# Tuning a nanobody against a DUF1823 domain-containing protein

The starting design is a 122-residue nanobody that sits across helices and loops of its target, a DUF1823 domain-containing protein from Synechococcales. All structures here are computed, so every effect on binding is a prediction rather than a measurement.

Target sequence: MFIKNMYSPWPLSRDLFCKILSDQISDRFVCNLVWERIGYKAITNSGESNPAGPNTPRYWREKFPEAPQIISKRAASIHLTRSIPKEYKQSLKECLNFEGYSINQLYPRRTRRATAINWLLAWILMEGETIPQSGPLPVLNAAPVDPLKGHPGDPEIF

Starting nanobody: AVQLQASGGGFVQPGGSLRLSCAASGFAVSKKATGWFRQAPGKEREFVSAIDDIYKELYYADSVKGRFTISRDNSKNTVYLQMNSLRAEDTATYYCAAVGYFAIDAERYKYWGQGTQVTVSS

Structure prediction before any mutation:
Amino acid sequence: MFIKNMYSPWPLSRDLFCKILSDQISDRFVCNLVWERIGYKAITNSGESNPAGPNTPRYWREKFPEAPQIISKRAASIHLTRSIPKEYKQSLKECLNFEGYSINQLYPRRTRRATAINWLLAWILMEGETIPQSGPLPVLNAAPVDPLKGHPGDPEIF
Amino acid sequence: AVQLQASGGGFVQPGGSLRLSCAASGFAVSKKATGWFRQAPGKEREFVSAIDDIYKELYYADSVKGRFTISRDNSKNTVYLQMNSLRAEDTATYYCAAVGYFAIDAERYKYWGQGTQVTVSS
């Protein structure tokens, strides 16, 4: 018998997405949800990079040989947005009844987190799967005092 | 319901050619990654080739590069695998499969066709 040697992605749920939208989950955690699905490898014990893995498409590995900061870096967020098929670009509204943020509350970190959720929804829905209501959550944080800067340990927004 | 039907297998001498077909229903082949895997007896299923429309890319396992060509006919909703310069090591059951975002790991593919046997022997 051969032991399966692969990383199991963190299970997605409507509850998890709602906690991301209410800003109770770090940018780093959201990035990891996306990176593991694109196929970037986990950080080694040495704490070095998250390199592209065998499942990482050429679209990603050619521009980002190491896992990109999809929330803190504009170029990486655009790259993610362009990889969402047109029929799934409204998935937040359709699946979570999310009507968007008011125009006075828009800023890059917030919109890029919403884009990441939209990509994760596309990832599930293209397989014909449904999104469960509940699932595991990380340790939650209070929303940041300064939402423009994010949670402790999150990279600076550019 | 999503269905995939692989066909075109057979017996062939080394150096010969075969063309496999994967006819799809219940989805458009232009809207998913569609690929070929193979499994020889006693071995694990391995990736052969895929065509992906989200990233507009063609993928080949190193063992088949230059010998196999994947293609698609959207009007017939069919993906093809042209296999040239066949070797004994290519003997396997060939399966077509579909997934949303491309992957090399068979576990990522939810939709599978029945297999078609390819036997290459002298």
């Amino acid at each position: 018998m051969f032991i399966k040697n692969m990383y199991s992605p963190w299970p997605l749920s409507r509850d998890l997405f709602c906690k991301i939208l209410s800003d109770q989950i770090s940018d780093r955690f959201v990035c990891n949800l996306v990176w593991e699905r694109i196929g970037y490898k986990a950080i080694t014990n040495s704490g070095e990079s998250n390199p592209a893995g065998p499942n990482t498409p050429r679209y990603w590995r050619e521009k980002f040989p190491e896992a990109p900061q999809i929330i803190s870096k504009r170029a990486a967020s655009i790259h993610l947005t362009r990889s969402i098929p047109k029929e799934y670009k409204q998935s937040l509204k359709e699946c979570l009844n999310f009507e968007g943020y008011s125009i006075n509350q828009l800023y890059p970190r917030r919109t890029r987190r919403a884009t990441a959720i939209n990509w994760l929804l596309a990832w599930i829905l293209m397989e014909g799967e449904t999104i469960p209501q509940s699932g595991p959550l990380p340790v939650l944080n209070a929303a940041p005092v300064d939402p423009l800067k994010g949670h402790p340990g999150d990279p600076e927004i550019f | 319901a999503v269905q995939l039907q692989a066909s075109g297998g057979g017996f062939v001498q080394p150096g010969g050619s075969l063309r496999l077909s994967c006819a799809a229903s219940g989805f458009a082949v232009s809207k998913k990654a569609t690929g070929w895997f193979r499994q020889a007896p006693g071995k694990e299923r391995e990736f052969v080739s895929a065509i992906d429309d989200i990233y507009k890319e063609l993928y080949y396992a190193d063992s088949v590069k230059g010998r196999f060509t994947i293609s698609r006919d959207n009007s017939k909703n069919t993906v093809y695998l042209q296999m040239n310069s066949l070797r004994a090591e290519d003997t396997a059951t060939y399966y077509c499969a579909a997934v949303g975002y491309f992957a090399i790991d068979a576990e990522r593919y939810k939709y599978w066709g029945q297999g078609t046997q390819v036997t290459v022997s002298s």

Numbering runs sequentially along each chain, without an antibody scheme. Of the nanobody's three binding loops, CDR1 reaches the backbone of target Met126 through Lys32, and CDR2 lies along target Pro57 to Trp60. CDR3 sets Tyr101 against target Trp119, Trp123 and Met126, meets target Asn55 through Ile104 and Asp105, and hydrogen-bonds to target Glu127.

Each round mutates the nanobody, starting from the best design so far, and is judged against that design.

## Round 1: Asp105 to Thr

The bottom line on Asp105 to Thr is greatly improved predicted binding. In CDR3, the aspartate rests against target Asn55 and hydrogen-bonds to it through both backbone and side chain. Threonine keeps all of this and also packs against target Pro54. Elsewhere, nanobody Tyr101 trades target Met126 for Arg37 and Ile38, and a salt bridge to target Arg58 is lost.

Threonine plausibly suits this uncharged stretch of loop because it offers a hydroxyl for bonding and a methyl for packing, with no charge to pull out of water. The mutation is carried forward.

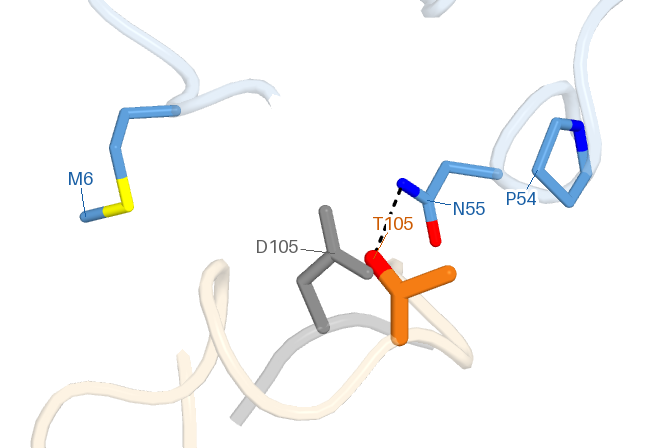
Asp105 to Thr beside target Met6, Pro54 and Asn55, with the old side chain gray, the new one orange and target residues blue. Dashes in these pictures mark polar contacts in a single prediction; the text counts only contacts that most of the models share.

## Round 2: Gly100 to Asn

Gly100 to Asn appears strongly detrimental to predicted binding. This CDR3 glycine bonds to target Glu127 through its backbone, and asparagine both bonds to and packs against the same residue. Next door, however, nanobody Tyr101 loses its own backbone bond to Glu127 and its packing against target Arg37 and Ile38, while regaining Met126. Adding a side chain may displace a more valuable neighbor. Glycine stays.

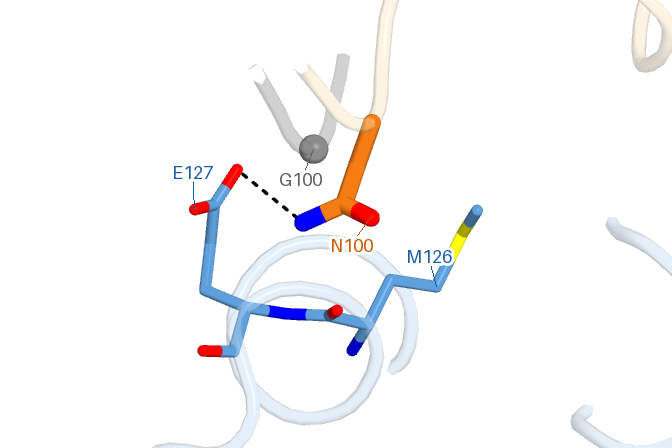
Gly100 to Asn near target Met126 and Glu127.

## Round 3: Tyr101 to Glu, Thr105 to Ile and Tyr111 to Phe

Going by the prediction, Tyr101 to Glu, Thr105 to Ile and Tyr111 to Phe probably leave the nanobody binding far less tightly. Beforehand, Tyr101 nestles among target Arg37, Ile38, Pro57, Trp119 and Trp123, Thr105 bonds to target Asn55, and Tyr111 only grazes target Glu127.

The variant cannot be placed reliably, so its contacts are unknown. A charge in a largely hydrophobic patch and the loss of threonine's hydroxyl could both hurt. None of these CDR3 mutations is kept.

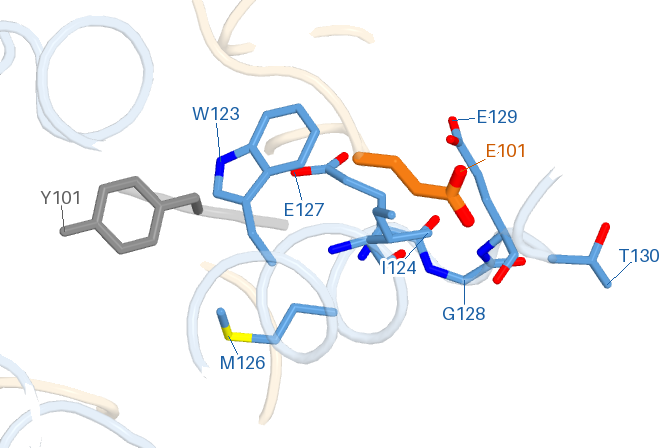
Tyr101 to Glu, with the variant laid onto the earlier design's pose near target Trp123, Met126 and Glu127.

## Round 4: Leu58 to Asp

The computed verdict on Leu58 to Asp is essentially unchanged binding. Both residues at this CDR2 position hydrogen-bond to target Arg58 through the backbone, which likely explains why such different side chains serve equally well. Aspartate forms no salt bridge with that arginine, and leucine is retained.

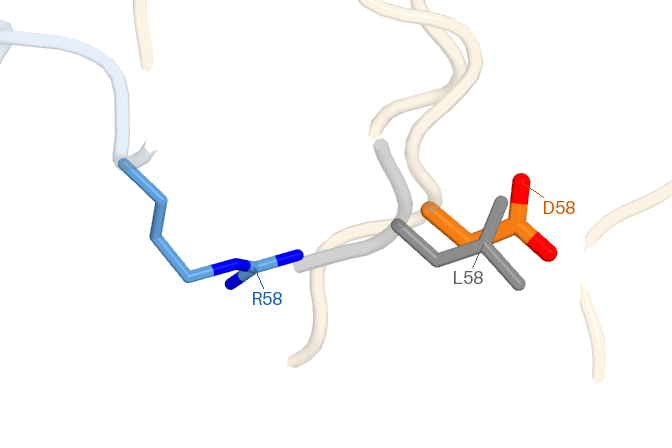
Leu58 to Asp beside target Arg58.

## Round 5: Tyr59 to Phe, Tyr101 to Arg and Phe102 to Leu

Carrying Tyr59 to Phe, Tyr101 to Arg and Phe102 to Leu, the nanobody is expected to attach much less firmly. In CDR2, Phe59 still leans on target Arg58 but lacks the hydroxyl to bond to its backbone. In CDR3, Arg101 keeps target Trp119 and Trp123 and adds Met126, but loses Arg37, Ile38, Pro57 and the bond to Glu127. Phe102 covers target Asn55 and Pro57, whereas leucine just brushes Asn55.

All three positions give something up, so the blame cannot be assigned to one. The set is dropped.

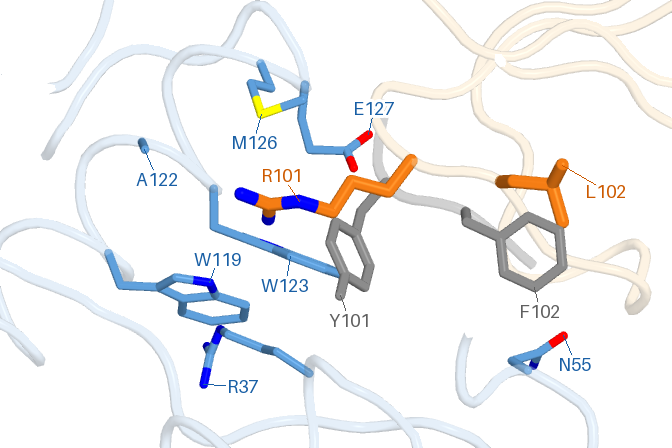
Tyr101 to Arg and Phe102 to Leu near target Arg37, Asn55, Trp119 and Trp123.

## Round 6: Ile54 to Tyr, Tyr101 to Lys and Arg108 to Lys

The model suggests that Ile54 to Tyr, Tyr101 to Lys and Arg108 to Lys leave affinity far lower than before. In the best design so far, CDR2's Ile54 touches target Met126, while in CDR3 Tyr101 fills the tryptophan patch and Arg108 lies against target Tyr7 and Asn55. No dependable arrangement emerges for the variant. A flexible, charged lysine may be a poor stand-in for an aromatic ring, though the other mutations could also contribute. All are discarded.

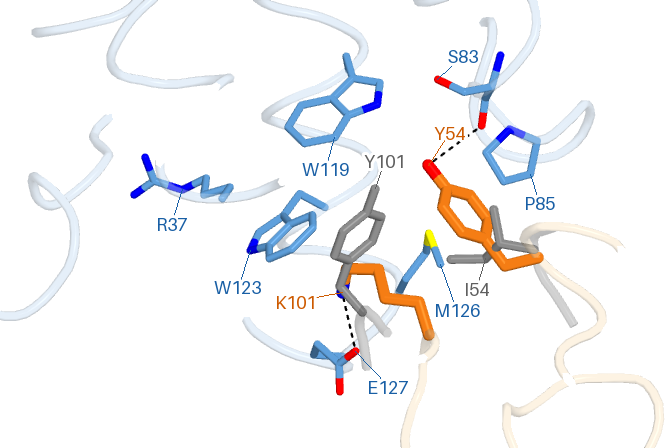
Tyr101 to Lys and Ile54 to Tyr, with target Pro85, Trp119, Trp123 and Met126.

## Round 7: Val99 to His

For Val99 to His, the bottom line is poorer predicted binding. Valine in CDR3 hardly reaches target Glu127, while histidine hydrogen-bonds to it. As in round 2, nanobody Tyr101 then loses its backbone bond to that glutamate and its packing against target Arg37 and Ile38. The new bond seems to cost more than it supplies, and valine remains.

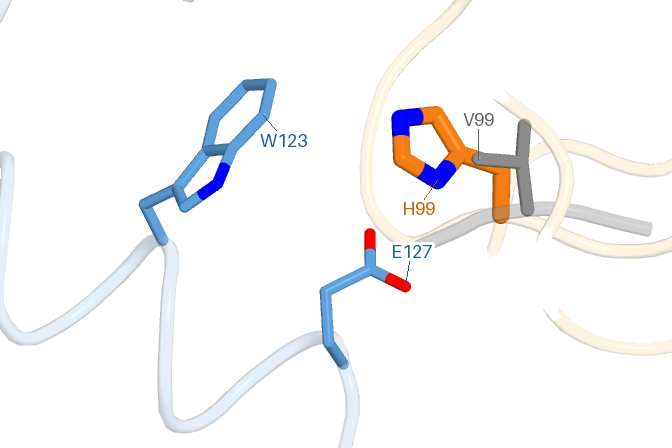
Val99 to His near target Trp123 and Glu127.

## Round 8: Glu57 to Tyr

In the model, Glu57 to Tyr appears detrimental to binding. The CDR2 glutamate hydrogen-bonds to the backbone of target Arg58 and Tyr59. Tyrosine packs against both residues but makes neither bond, and nanobody Phe102 slips off target Asn55. A carboxylate likely suits this stretch of backbone better than a ring does, so Glu57 is kept.

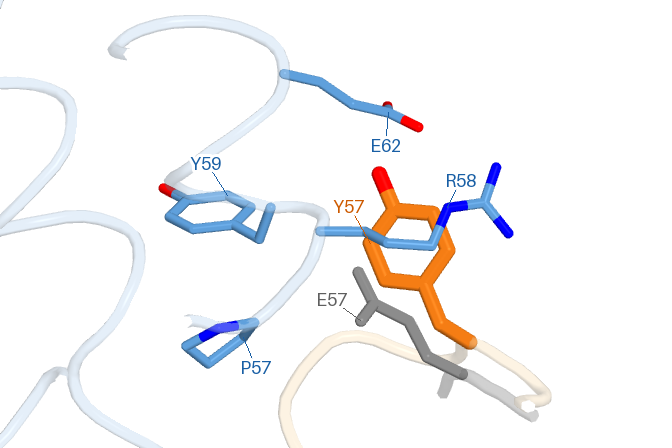
Glu57 to Tyr beside target Pro57, Arg58, Tyr59 and Glu62.

## Round 9: Ala33 to Thr, Thr34 to Met and Asp53 to Val

Ala33 to Thr, Thr34 to Met and Asp53 to Val probably leave the nanobody binding more tightly, as modeled. The CDR1 positions, 33 and 34, make no lasting target contact before or after. In CDR2, Asp53 has none either, and valine only skims target Met126. Elsewhere, nanobody Glu57 exchanges its bonds to the target backbone for a salt bridge with target Arg58, Phe102 gains target Thr56, and Tyr101 loses target Arg37.

Direct contacts do not explain the gain. Removing a charge near methionine or reshaping the loops might help, but no single mutation can be credited. All three are carried forward.

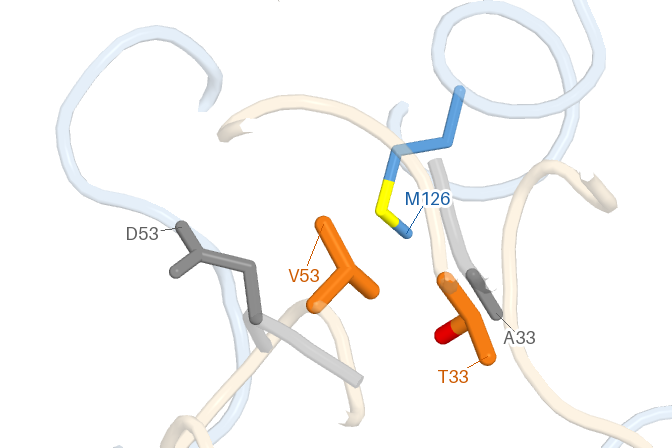
Asp53 to Val and Ala33 to Thr, with target Met126.

## Round 10: Lys31 to Arg

The verdict on Lys31 to Arg is about the same predicted binding. Either side chain forms a salt bridge from CDR1 to target Glu87, as fits a swap that preserves positive charge. Lysine stays.

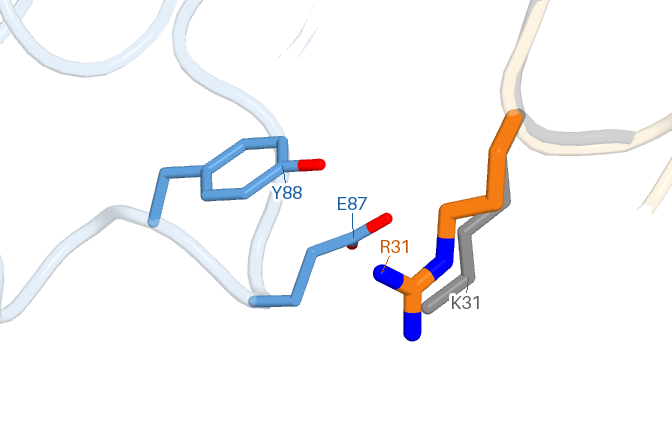
Lys31 to Arg beside target Glu87 and Tyr88.

## Round 11: Ala103 to Pro

With Ala103 to Pro, the nanobody is predicted to hold the target far less firmly. Both residues sit against target Asn55, but the whole nanobody shifts. In CDR2, Ile54 leaves target Pro85, and target Arg58 loses its salt bridge with Glu57 and its bond with Leu58, although Glu57 finds other contacts. Proline restricts the backbone, and a stiffened CDR3 may disturb the fit well beyond the mutation. Alanine is retained.

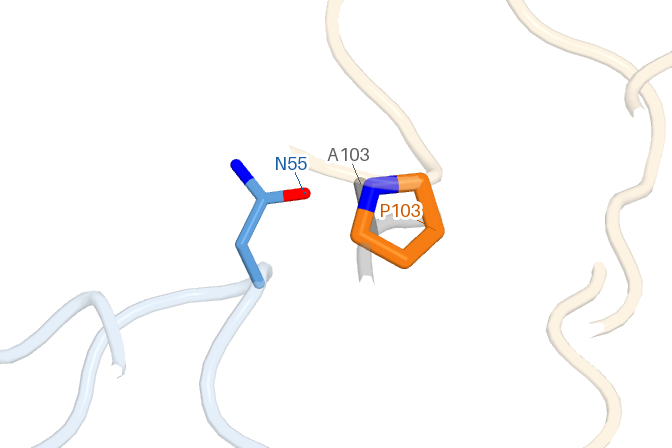
Ala103 to Pro against target Asn55.

## Round 12: Asp52 to Leu, Tyr59 to Ala and Arg108 to Phe

Modeling puts affinity much lower after Asp52 to Leu, Tyr59 to Ala and Arg108 to Phe. Position 52 in CDR2 has only glancing contact either way. Trimming nanobody Tyr59 removes its packing and hydrogen bond with target Arg58, while Phe108 keeps target Tyr7 and adds Asn55. Nanobody Lys32 also loses its bond to target Met126, and Tyr101 loses target Pro57 and Trp119. These scattered losses apparently outweigh the gains, and the set is dropped.

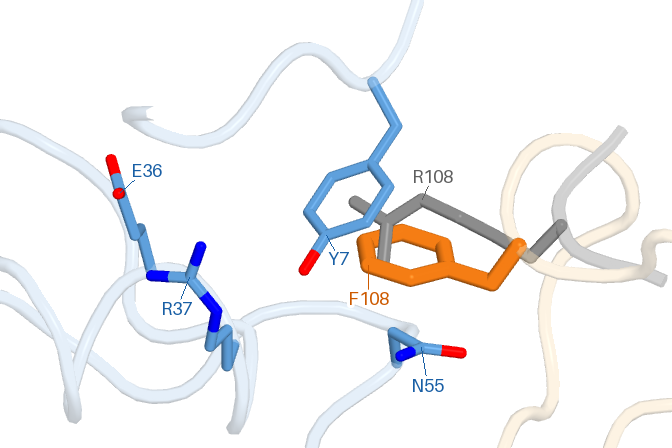
Arg108 to Phe among target Tyr7, Glu36, Arg37 and Asn55.

## Round 13: Thr33 to Asp

The bottom line on Thr33 to Asp is poorer computed binding. Neither residue contacts the target steadily, and the only change, added packing of nanobody Thr105 against target Pro54, does not explain the decline. A charge may be unwelcome in this part of CDR1. Threonine stays.

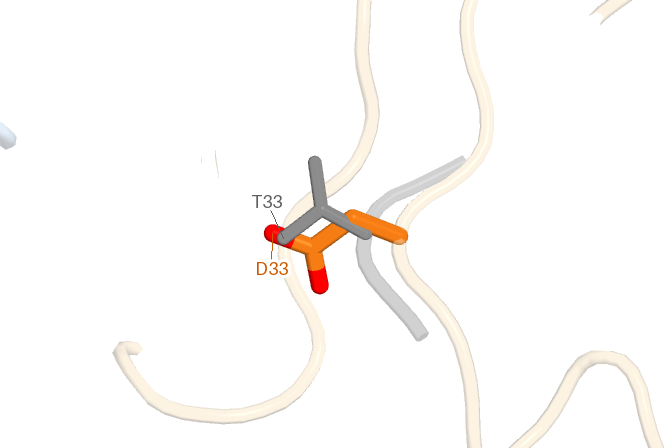
Thr33 to Asp, with no target residue close enough to be drawn.

## Round 14: Leu58 to Val, Tyr101 to Glu and Thr105 to Ala

Together, Leu58 to Val, Tyr101 to Glu and Thr105 to Ala appear highly detrimental to predicted binding. Val58 preserves the backbone bond to target Arg58. Glu101 keeps target Trp123 and Glu127 and adds Met126, but gives up packing with Ile38, Pro57 and Trp119, along with hydrogen bonds to target Tyr59 and Trp60. Ala105 retains only its backbone bond to target Asn55. Losing the ring is the likeliest cause, though alanine may share the blame. Nothing is carried forward.

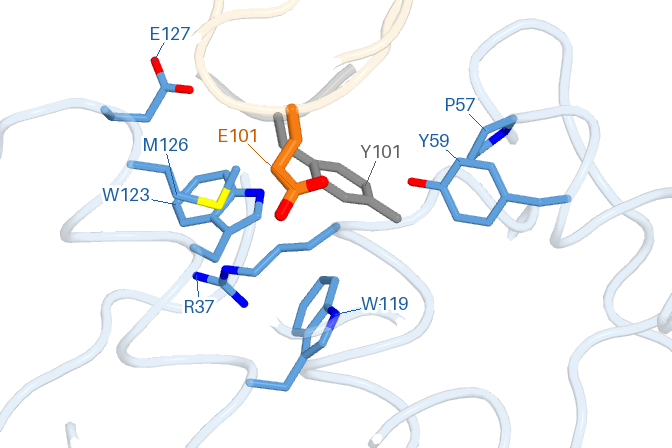
Tyr101 to Glu among target Pro57, Tyr59, Trp119, Trp123 and Glu127.

## Round 15: Ile104 to Tyr

Ile104 to Tyr is expected to leave the nanobody binding much less tightly. Tyrosine preserves isoleucine's packing with target Pro54 and backbone bond to target Asn55, and even adds packing against Asn55. But nanobody Phe102 loses target Asn55 and Thr56, and Tyr101 loses its bond to target Glu127. The larger ring may push the rest of CDR3 out of place. Isoleucine is kept.

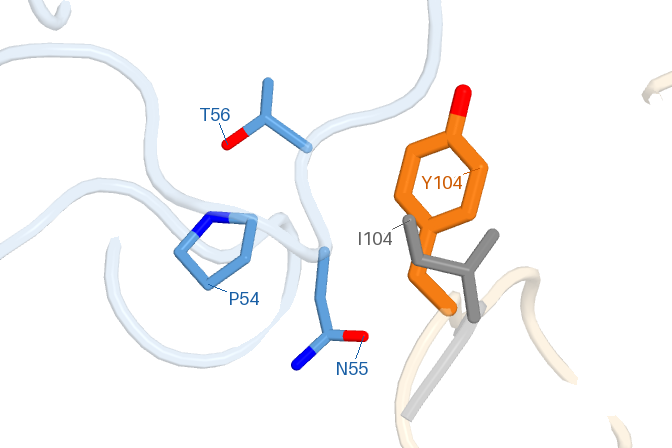
Ile104 to Tyr beside target Pro54, Asn55 and Thr56.

## Round 16: Lys31 to Thr

The modeled verdict on Lys31 to Thr is little or no change in binding. The shorter, neutral threonine loses the salt bridge to target Glu87 and finds no replacement. Since lysine, arginine and threonine fare alike, that bridge probably contributes little, as is common for ion pairs exposed to water. Lysine remains.

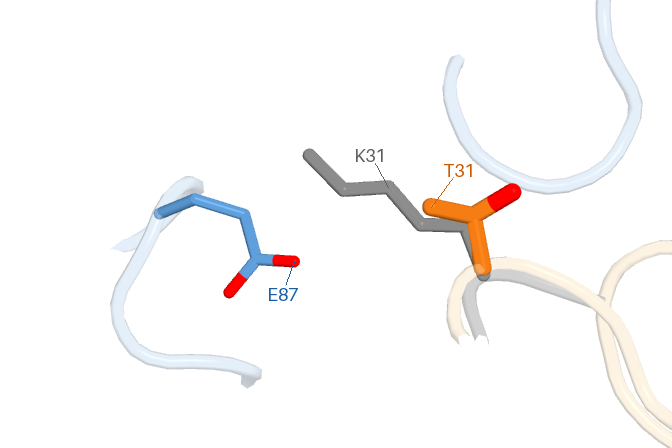
Lys31 to Thr near target Glu87.

## The resulting design

The best design overall comes from round 9 and combines Ala33 to Thr, Thr34 to Met, Asp53 to Val and Asp105 to Thr. Its predicted binding is far better than the starting design's, and its interface is modeled with confidence.

Final sequence: AVQLQASGGGFVQPGGSLRLSCAASGFAVSKKTMGWFRQAPGKEREFVSAIDVIYKELYYADSVKGRFTISRDNSKNTVYLQMNSLRAEDTATYYCAAVGYFAITAERYKYWGQGTQVTVSS

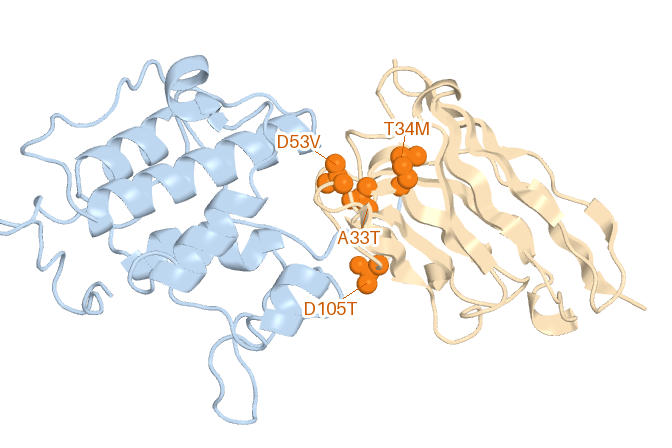
The whole final complex, with the target pale blue, the nanobody pale orange and side chains that differ from the start as orange spheres.

## What this target wants from a binder

The predictions favor a CDR3 with tyrosine at 101, its ring against target Ile38, Pro57, Trp119 and Trp123 and its hydroxyl bonding to target Tyr59 and Trp60. Every variant with a charge there fares far worse, although each carries other mutations too. Along target Pro54 to Pro57, the favored nanobody residues are aromatic Phe102, small Ala103, aliphatic Ile104 and neutral, hydrogen-bonding Thr105, the clearest single gain.

In CDR2, the predictions favor acidic Glu57 and, less directly, aromatic Tyr59 around target Arg58. Nanobody Thr33, Met34 and Val53 help as a group, while positions 31 and 58 tolerate the single swaps tried.

The models argue against proline at nanobody position 103, aspartate at 33, a bulky ring at 104, and larger polar residues at 99 or 100. At 99, 100 and 104, a new contact comes with lost ones at Tyr101, so judge each mutation by what happens to its neighbors as well.